User: The target is a GST N-terminal domain-containing protein from Bermanella.

Target sequence: MEKVASGLTLYVSDTCPYCTKVKKQVKHLNIPLTIKNLDRCHIYQKELLSGGGKAQVPCLKIDRSKGVEWVYRSEQIANYMDKKFQPKAKQRQLERASG

Starting nanobody, numbered sequentially along its chain: EVQLVESGGGLVQPGGSLRLSCVGSGRLDSSYNVGWYRQAPGQEPEFLARITTRGRLEYADSVKGRFTISRDLAKSTVYLQMDYLKPEDTAVYYCNAINMRNYEYAWGQGTQVTVSS

Co-folded model of the target and the binder:
């Protein structure tokens, strides 16, 4: 599975605890996205640097119709995910847990 | 941002030794986790060794006892001492670093190690 049609790509490293927190939130909210692990491919560092301006993790790449947005800092990424996915995902999770 | 340069690779006979260096353009102080990886053509990078911010040394089972990682803070350098080299150790060797204060990440460009008689 190379890519999901969410327009979201999450750049991470295994040694970064903030990356671990963001990945857990992705699973909790059932967000479809692509994960690029910098420990596995040095090209991903170059993508972050050339596209977003700094090779820093975690970073969320958001593909929009008019361009690409790069969101750094785990707190800002978490806030974006909560605002975009939380109301419906949270409601569905509560319904599944009770049923 | 730190930039990394590996050196010390070359051609060596089986059973020989090499010492690789990873030099940082800025301080590779105790804020960094620094690791060594290698990659043979057509394969994913293989983790070899890491020195953490707290000074803990971690090794992959495949190299434990033969490879030793160390750090010279004054020279902004991390070393990989490789002993008892085998033809299977032939690869491009990379260092990487992640700053544990801001999670900026860097890979070096690699140094070739060839073990052949």
């Amino acid at each position: 599975m190379e890519k999901v049609a969410s327009g979201l790509t999450l750049y991470v490293s295994d040694t970064c605890p903030y990356c671990t927190k963001v990945k857990k939130q992705v699973k909790h909210l059932n967000i479809p996205l692509t994960i690029k692990n910098l420990d596995r491919c040095h090209i991903y560092q170059k993508e972050l640097l050339s596209g977003g301006g700094k090779a820093q993790v975690p970073c969320l790449k958001i593909d929009r119709s008019k361009g690409v947005e790069w969101v750094y800092r785990s707190e800002q990424i978490a806030n974006y995910m909560d605002k975009k996915f939380q109301p419906k995902a949270k409601q569905r999770q509560l319904e599944r847990a009770s049923g | 941002e730190v930039q990394l340069v590996e050196s010390g690779g070359g051609l060596v006979q089986p059973g020989g030794s090499l010492r690789l260096s990873c030099v940082g353009s800025g301080r590779l102080d105790s804020s960094y986790n620094v690791g060594w990886y290698r990659q043979a053509p057509g394969q994913e990078p293989e983790f070899l060794a890491r020195i953490t911010t707290r000074g803990r040394l971690e090794y992959a089972d495949s190299v434990k006892g033969r490879f030793t990682i160390s750090r010279d803070l004054a020279k902004s350098t991390v070393y990989l001492q490789m002993d008892y080299l085998k033809p299977e150790d032939t690869a491009v060797y990379y260092c990487n670093a992640i700053n544990m204060r801001n999670y900026e990440y860097a890979w070096g460009q690699g140094t070739q190690v060839t073990v052949s008689s």

Expert: Every structure and change in binding described here is predicted, not measured.

User: In the first trial, what does the nanobody edit R50G do to target engagement?

Expert: Engagement is predicted to be far weaker. The binder's R50, in CDR2, rests against the target's T15. Glycine removes that side chain, and no reliable bound arrangement emerges, which suggests that arginine supplies useful contact or local support. The starting nanobody remains the working design.

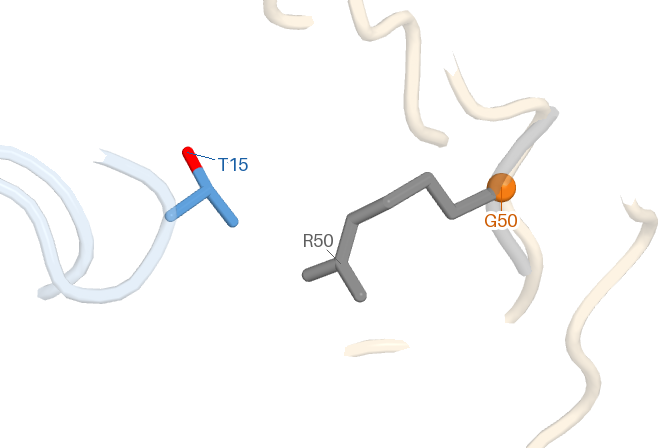
R50G overlaid on the earlier pose near target T15, with the old side chain gray, the new residue orange and target residues blue. Here and below, any dashes link polar atoms that lie close in one sampled model; a bond that most other predictions lack is treated as absent in the text.

User: Would Y105N be a step backward?

Expert: Yes, predicted binding worsens sharply. The binder's Y105, in CDR3, lies against target S13, L38 and D39, hydrogen-bonds to D39, and pairs backbones with target A55. The asparagine variant cannot be placed confidently, perhaps because a small amide cannot fill the ring's space.

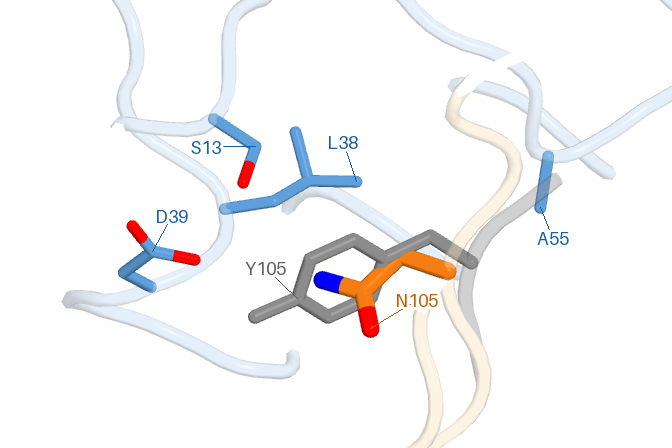
Y105N overlaid on the earlier pose, with target S13, L38, D39 and A55.

User: Does Y105S reduce the binder's hold on the target?

Expert: Yes, the predicted hold is greatly reduced. Serine keeps a hydroxyl but lacks the ring that reaches target S13, L38 and D39, and its binding geometry is uncertain. A hydroxyl alone appears insufficient.

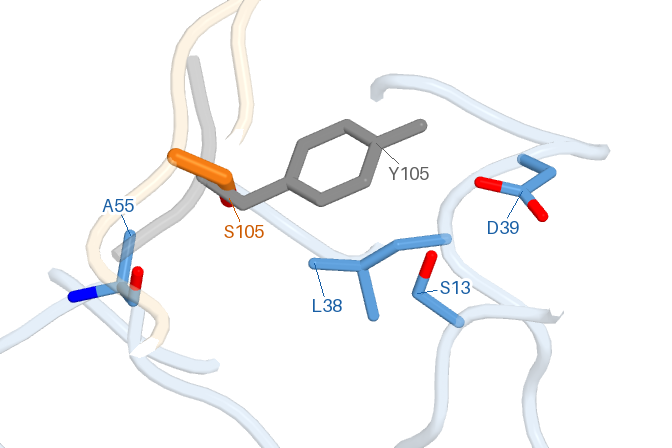
Y105S superimposed on the earlier pose beside target S13, L38, D39 and A55.

User: Is Y103W likely to strengthen binding?

Expert: No, it is predicted to be about neutral, so Y103 stays. At this CDR3 position, either ring touches target C16, P17 and Y18 as well as V57, whose backbone bonds to the binder's. The larger ring finds no new partner.

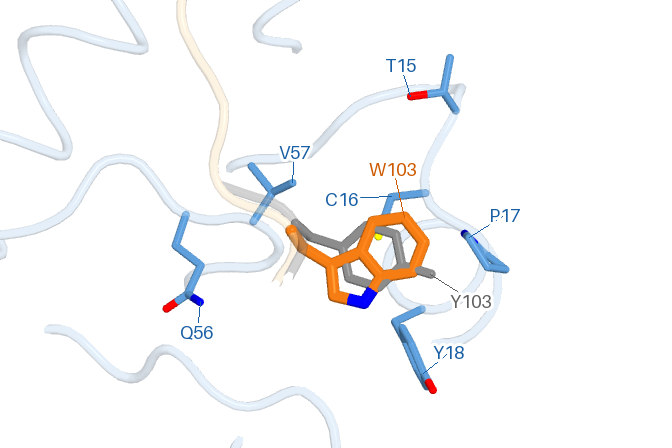
Y103W among target C16, P17, Y18 and V57.

User: If E104K were the only difference from the working design, would binding remain the same?

Expert: No, it is expected to decrease. The binder's E104, in CDR3, leans on target Q56, while the lysine variant has no dependable placement. Reversing the charge may matter, but this contact with a neutral residue does not establish why.

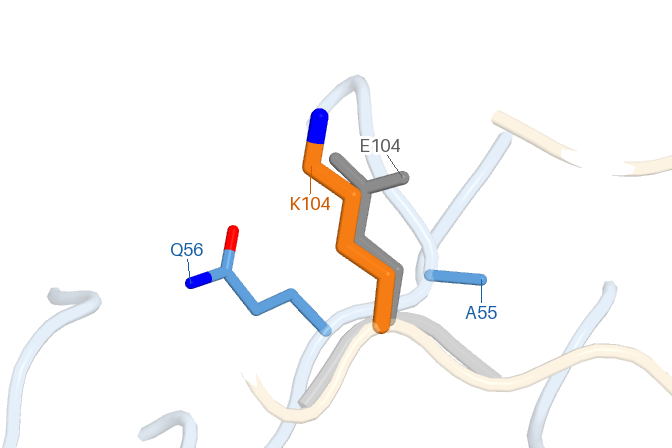
E104K beside target A55 and Q56.

User: Is the I98T variant a poorer binder than the working design?

Expert: Yes, it is modelled as poorer. The binder's I98, in CDR3, only grazes target S13, T15, C16 and V57, yet the complex becomes uncertain with threonine. A smaller, more polar side chain may support the loop less well.

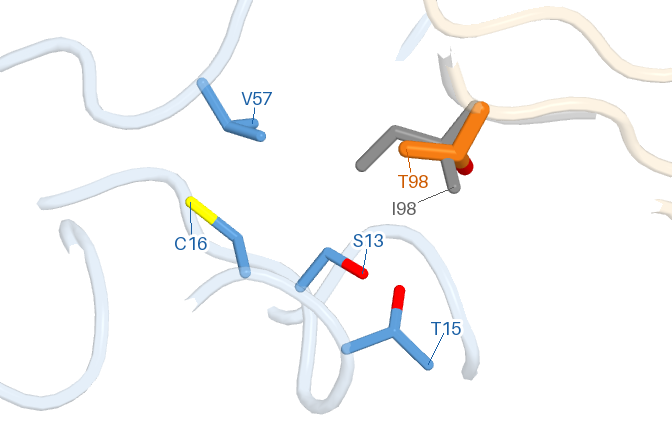
I98T overlaid on the earlier pose near target S13, T15, C16 and V57.

User: Predict the consequence of Y103Q for target engagement.

Expert: Stronger engagement is predicted, and Y103Q enters the working design. Glutamine gives up tyrosine's packing against target C16, P17 and V57, but keeps the Y18 contact and the backbone bond to V57. Meanwhile, the binder's M100 gains contact with target P17, so removing the ring may let methionine settle there.

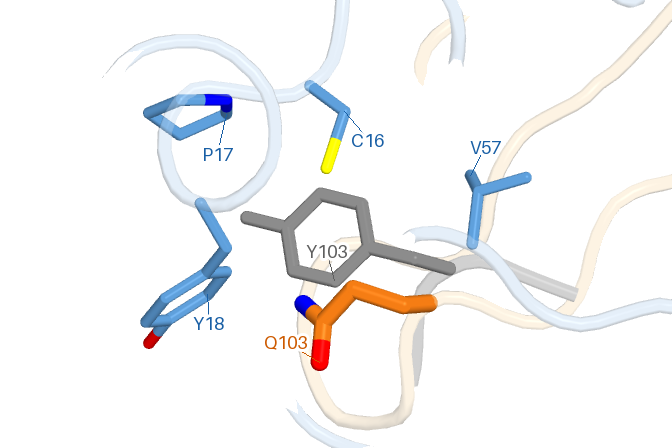
Y103Q with target C16, P17, Y18 and V57.

User: Would N102Y set this binder back?

Expert: Yes, computed binding is much worse. The binder's N102, in CDR3, only brushes target Q56, and the tyrosine variant has no convincing fit. So light a contact does not explain the loss; asparagine may instead help shape the loop.

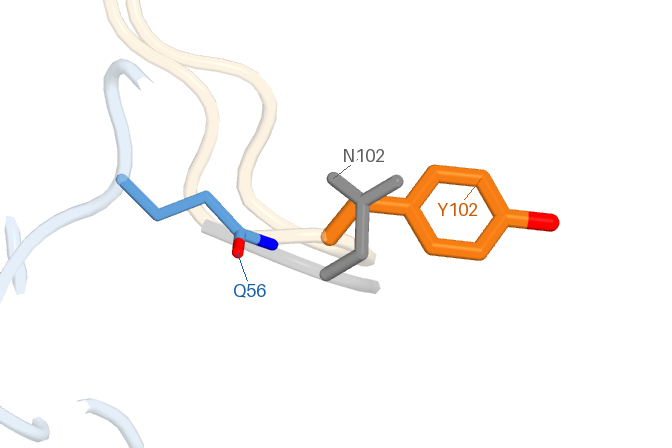
N102Y next to target Q56.

User: Does M100E loosen the binder's hold?

Expert: Yes, the modelled hold is far looser. This CDR3 edit replaces the methionine that now meets target P17, leaving the bound structure in doubt. A charged carboxylate is probably a poor partner for proline's nonpolar ring.

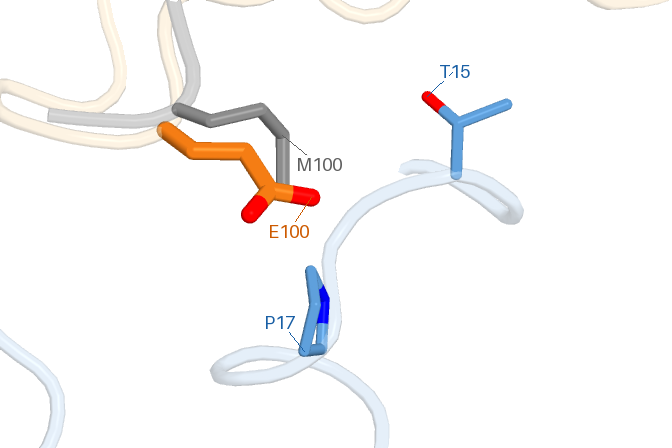
M100E near target T15 and P17.

User: Is Y105T likely to improve binding?

Expert: No, it is predicted to weaken it greatly. The binder's Y105 now touches target S13 and L38, hydrogen-bonds to D39 and the backbones of L38 and D39, and still pairs with A55. Threonine yields no trustworthy complex, plausibly because it is too short to span this patch.

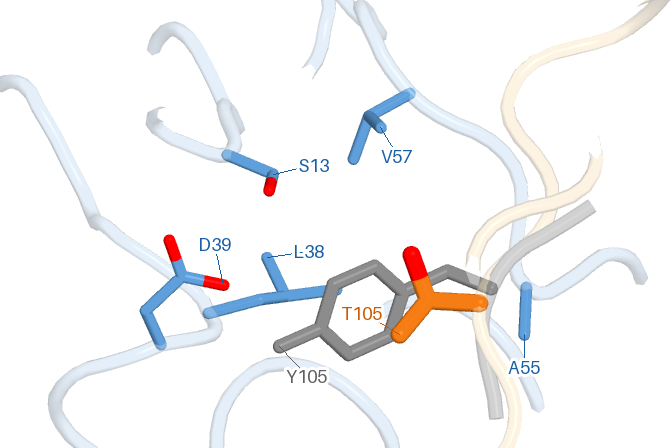
Y105T placed on the earlier pose, with target S13, L38, D39 and A55.

User: With E104I as the only change, would binding stay the same?

Expert: No, predicted binding decreases. Isoleucine touches target Q56 as glutamate does, and the binder's Q103 even gains contact with target C16. The contacts do not account for the decline.

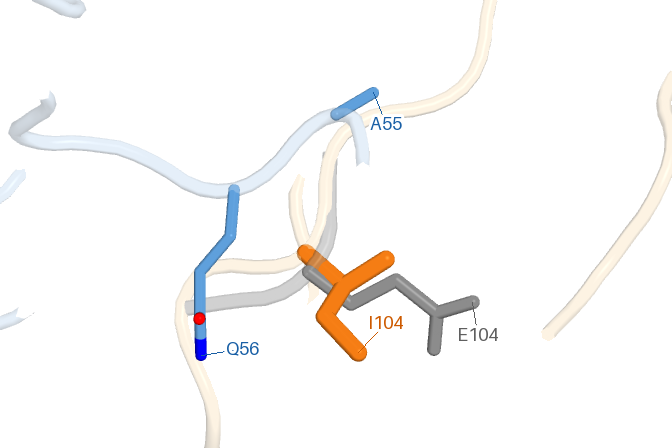
E104I beside target A55 and Q56.

User: Does Y105L make a poorer binder than the working design?

Expert: Yes, far poorer in the prediction. Tyrosine's contacts around target S13, L38 and D39 give way to an unresolved binding arrangement. Leucine is nonpolar but branched rather than flat, so hydrophobicity alone seems not to be enough.

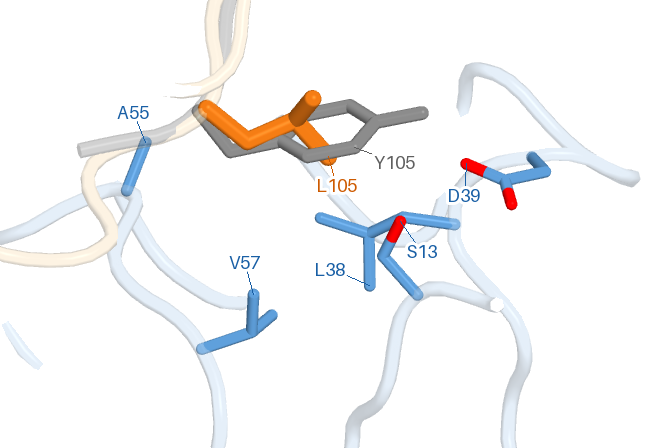
Y105L overlaid on the earlier pose among target S13, L38, D39 and A55.

User: What consequence does N102L have for engagement?

Expert: Much weaker engagement is expected. Asparagine's faint contact with target Q56 offers little explanation, and the leucine variant cannot be positioned reliably. With tyrosine also disfavored, the loop may need a small polar residue or asparagine's backbone preferences.

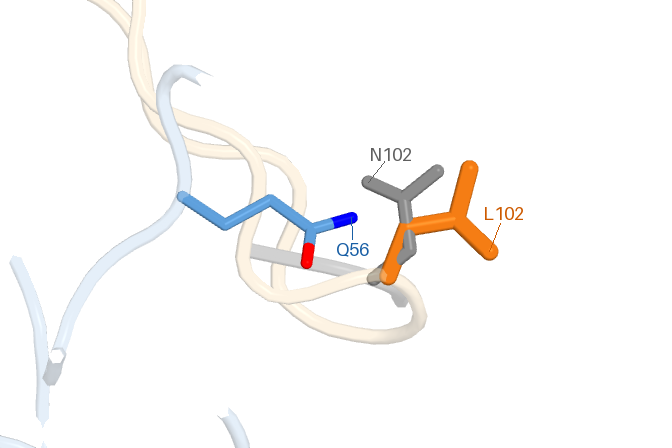
N102L next to target Q56.

User: Would E104Y be a step backward?

Expert: No, it is a predicted step forward, and it joins Y103Q in the working design. Tyrosine keeps the contact with target Q56 and also reaches target K54. Its broad ring may lie along these long side chains in a way that isoleucine and lysine do not.

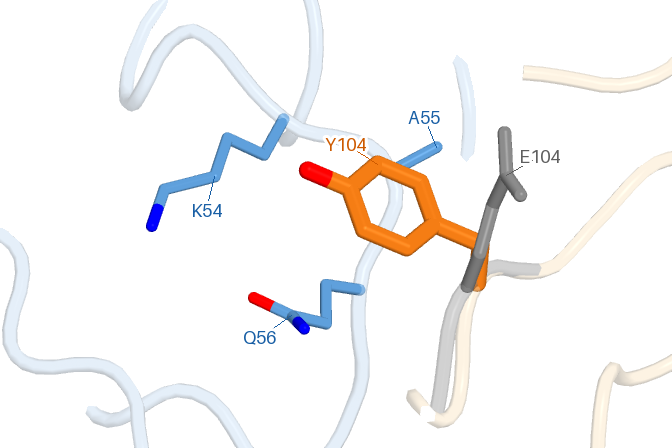
E104Y with target K54, A55 and Q56.

User: Does the reversal Q103Y reduce the hold now?

Expert: Yes, the computed hold is reduced, so Q103 stays. Glutamine here already touches target C16, Y18 and V57. Tyrosine adds target P17, but the binder's M100 loses it, suggesting that they compete. The binder's framework W107 also gains contact with target C41 and loses its backbone hydrogen bond to target Q45.

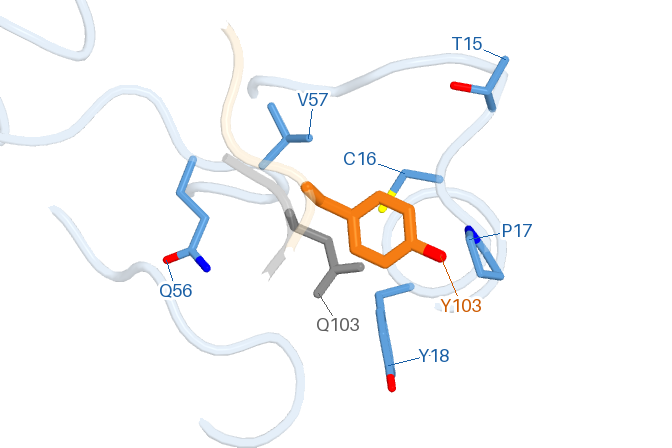
Q103Y among target C16, P17, Y18 and V57.

User: Is I98L likely to strengthen binding?

Expert: Yes, stronger binding is predicted, and the working design takes on I98L. Both isomers touch target C16, while the binder's Q103 loses its packing against target V57. Leucine's different branching may fit better, though the contacts show no clear cause.

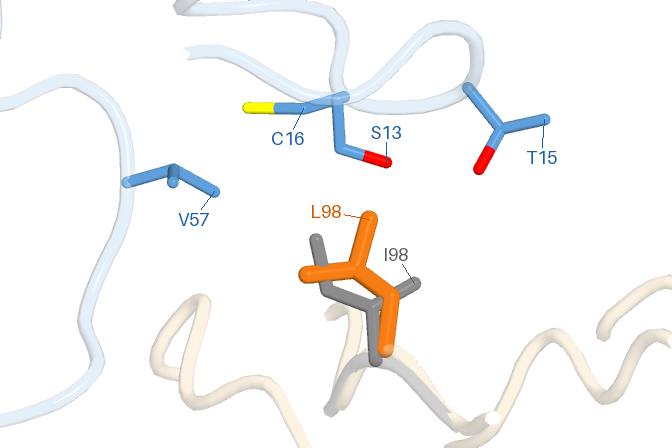
I98L near target S13, T15, C16 and V57.

User: If Q103Y were the only difference from this working design, would binding remain the same?

Expert: No, it is predicted to fall steeply. Tyrosine keeps glutamine's contact with target Y18 and backbone bond to V57, and adds packing against C16, P17 and V57. The binder's W107 picks up target C41, but its M100 again loses target P17. That methionine contact may be worth more than the ring's wider reach.

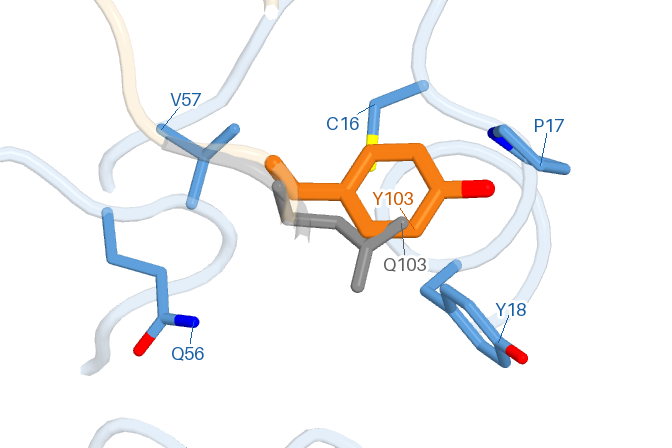
Q103Y beside target C16, P17, Y18, Q56 and V57.

User: Is the Y105F variant a poorer binder than the working design?

Expert: No, it is modelled as better, and the edit is kept. Phenylalanine lies against target S13, L38 and D39 and preserves the backbone pairing with A55, while tyrosine's other hydrogen bonds disappear. The binder's framework Y37 and CDR3 N96 now hydrogen-bond to target D39, and its Q103 regains target C16. The ring seems to be what matters, and dropping the hydroxyl may free D39 for other partners.

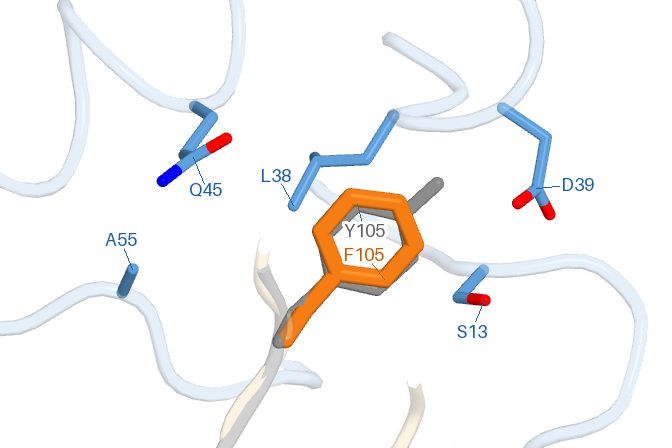
Y105F with target S13, L38, D39, Q45 and A55.

User: Which design is best overall?

Expert: The one carrying I98L, Y103Q, E104Y and Y105F. It is predicted to bind far better than the start, with a confidently modelled interface.

Its sequence: EVQLVESGGGLVQPGGSLRLSCVGSGRLDSSYNVGWYRQAPGQEPEFLARITTRGRLEYADSVKGRFTISRDLAKSTVYLQMDYLKPEDTAVYYCNALNMRNQYFAWGQGTQVTVSS

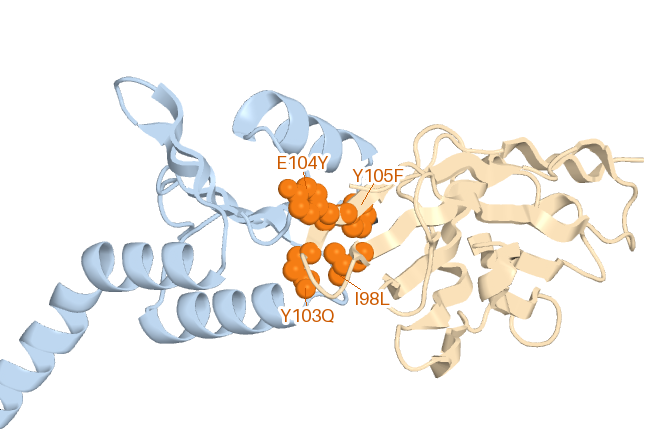
The whole final complex, with the target pale blue, the binder pale orange and side chains that differ from the start as orange spheres.

User: What does this target want from a binder?

Expert: The predictions favor a CDR3 whose backbone pairs with target V57 and A55 through binder positions 103 and 105. Position 105 wants an aromatic ring against target S13, L38 and D39, with phenylalanine the best tried. Tyrosine suits 104, beside target K54 and Q56, and leucine suits 98, against target C16. Glutamine is preferred at 103, apparently leaving target P17 to the binder's M100.

Around that core, the binder's N33 and R50 meet target T15, its Y37 and N96 bond to target D39, and its W107 lies against target D39, H42 and Q45. Of these, only R50 is tested by an edit.

The predictions disfavor replacing the binder's ring at 105 with a small polar or branched side chain, restoring tyrosine at 103, or swapping N102 for leucine or tyrosine. They also argue against glycine at 50, threonine at 98, glutamate at 100, and lysine or isoleucine at 104.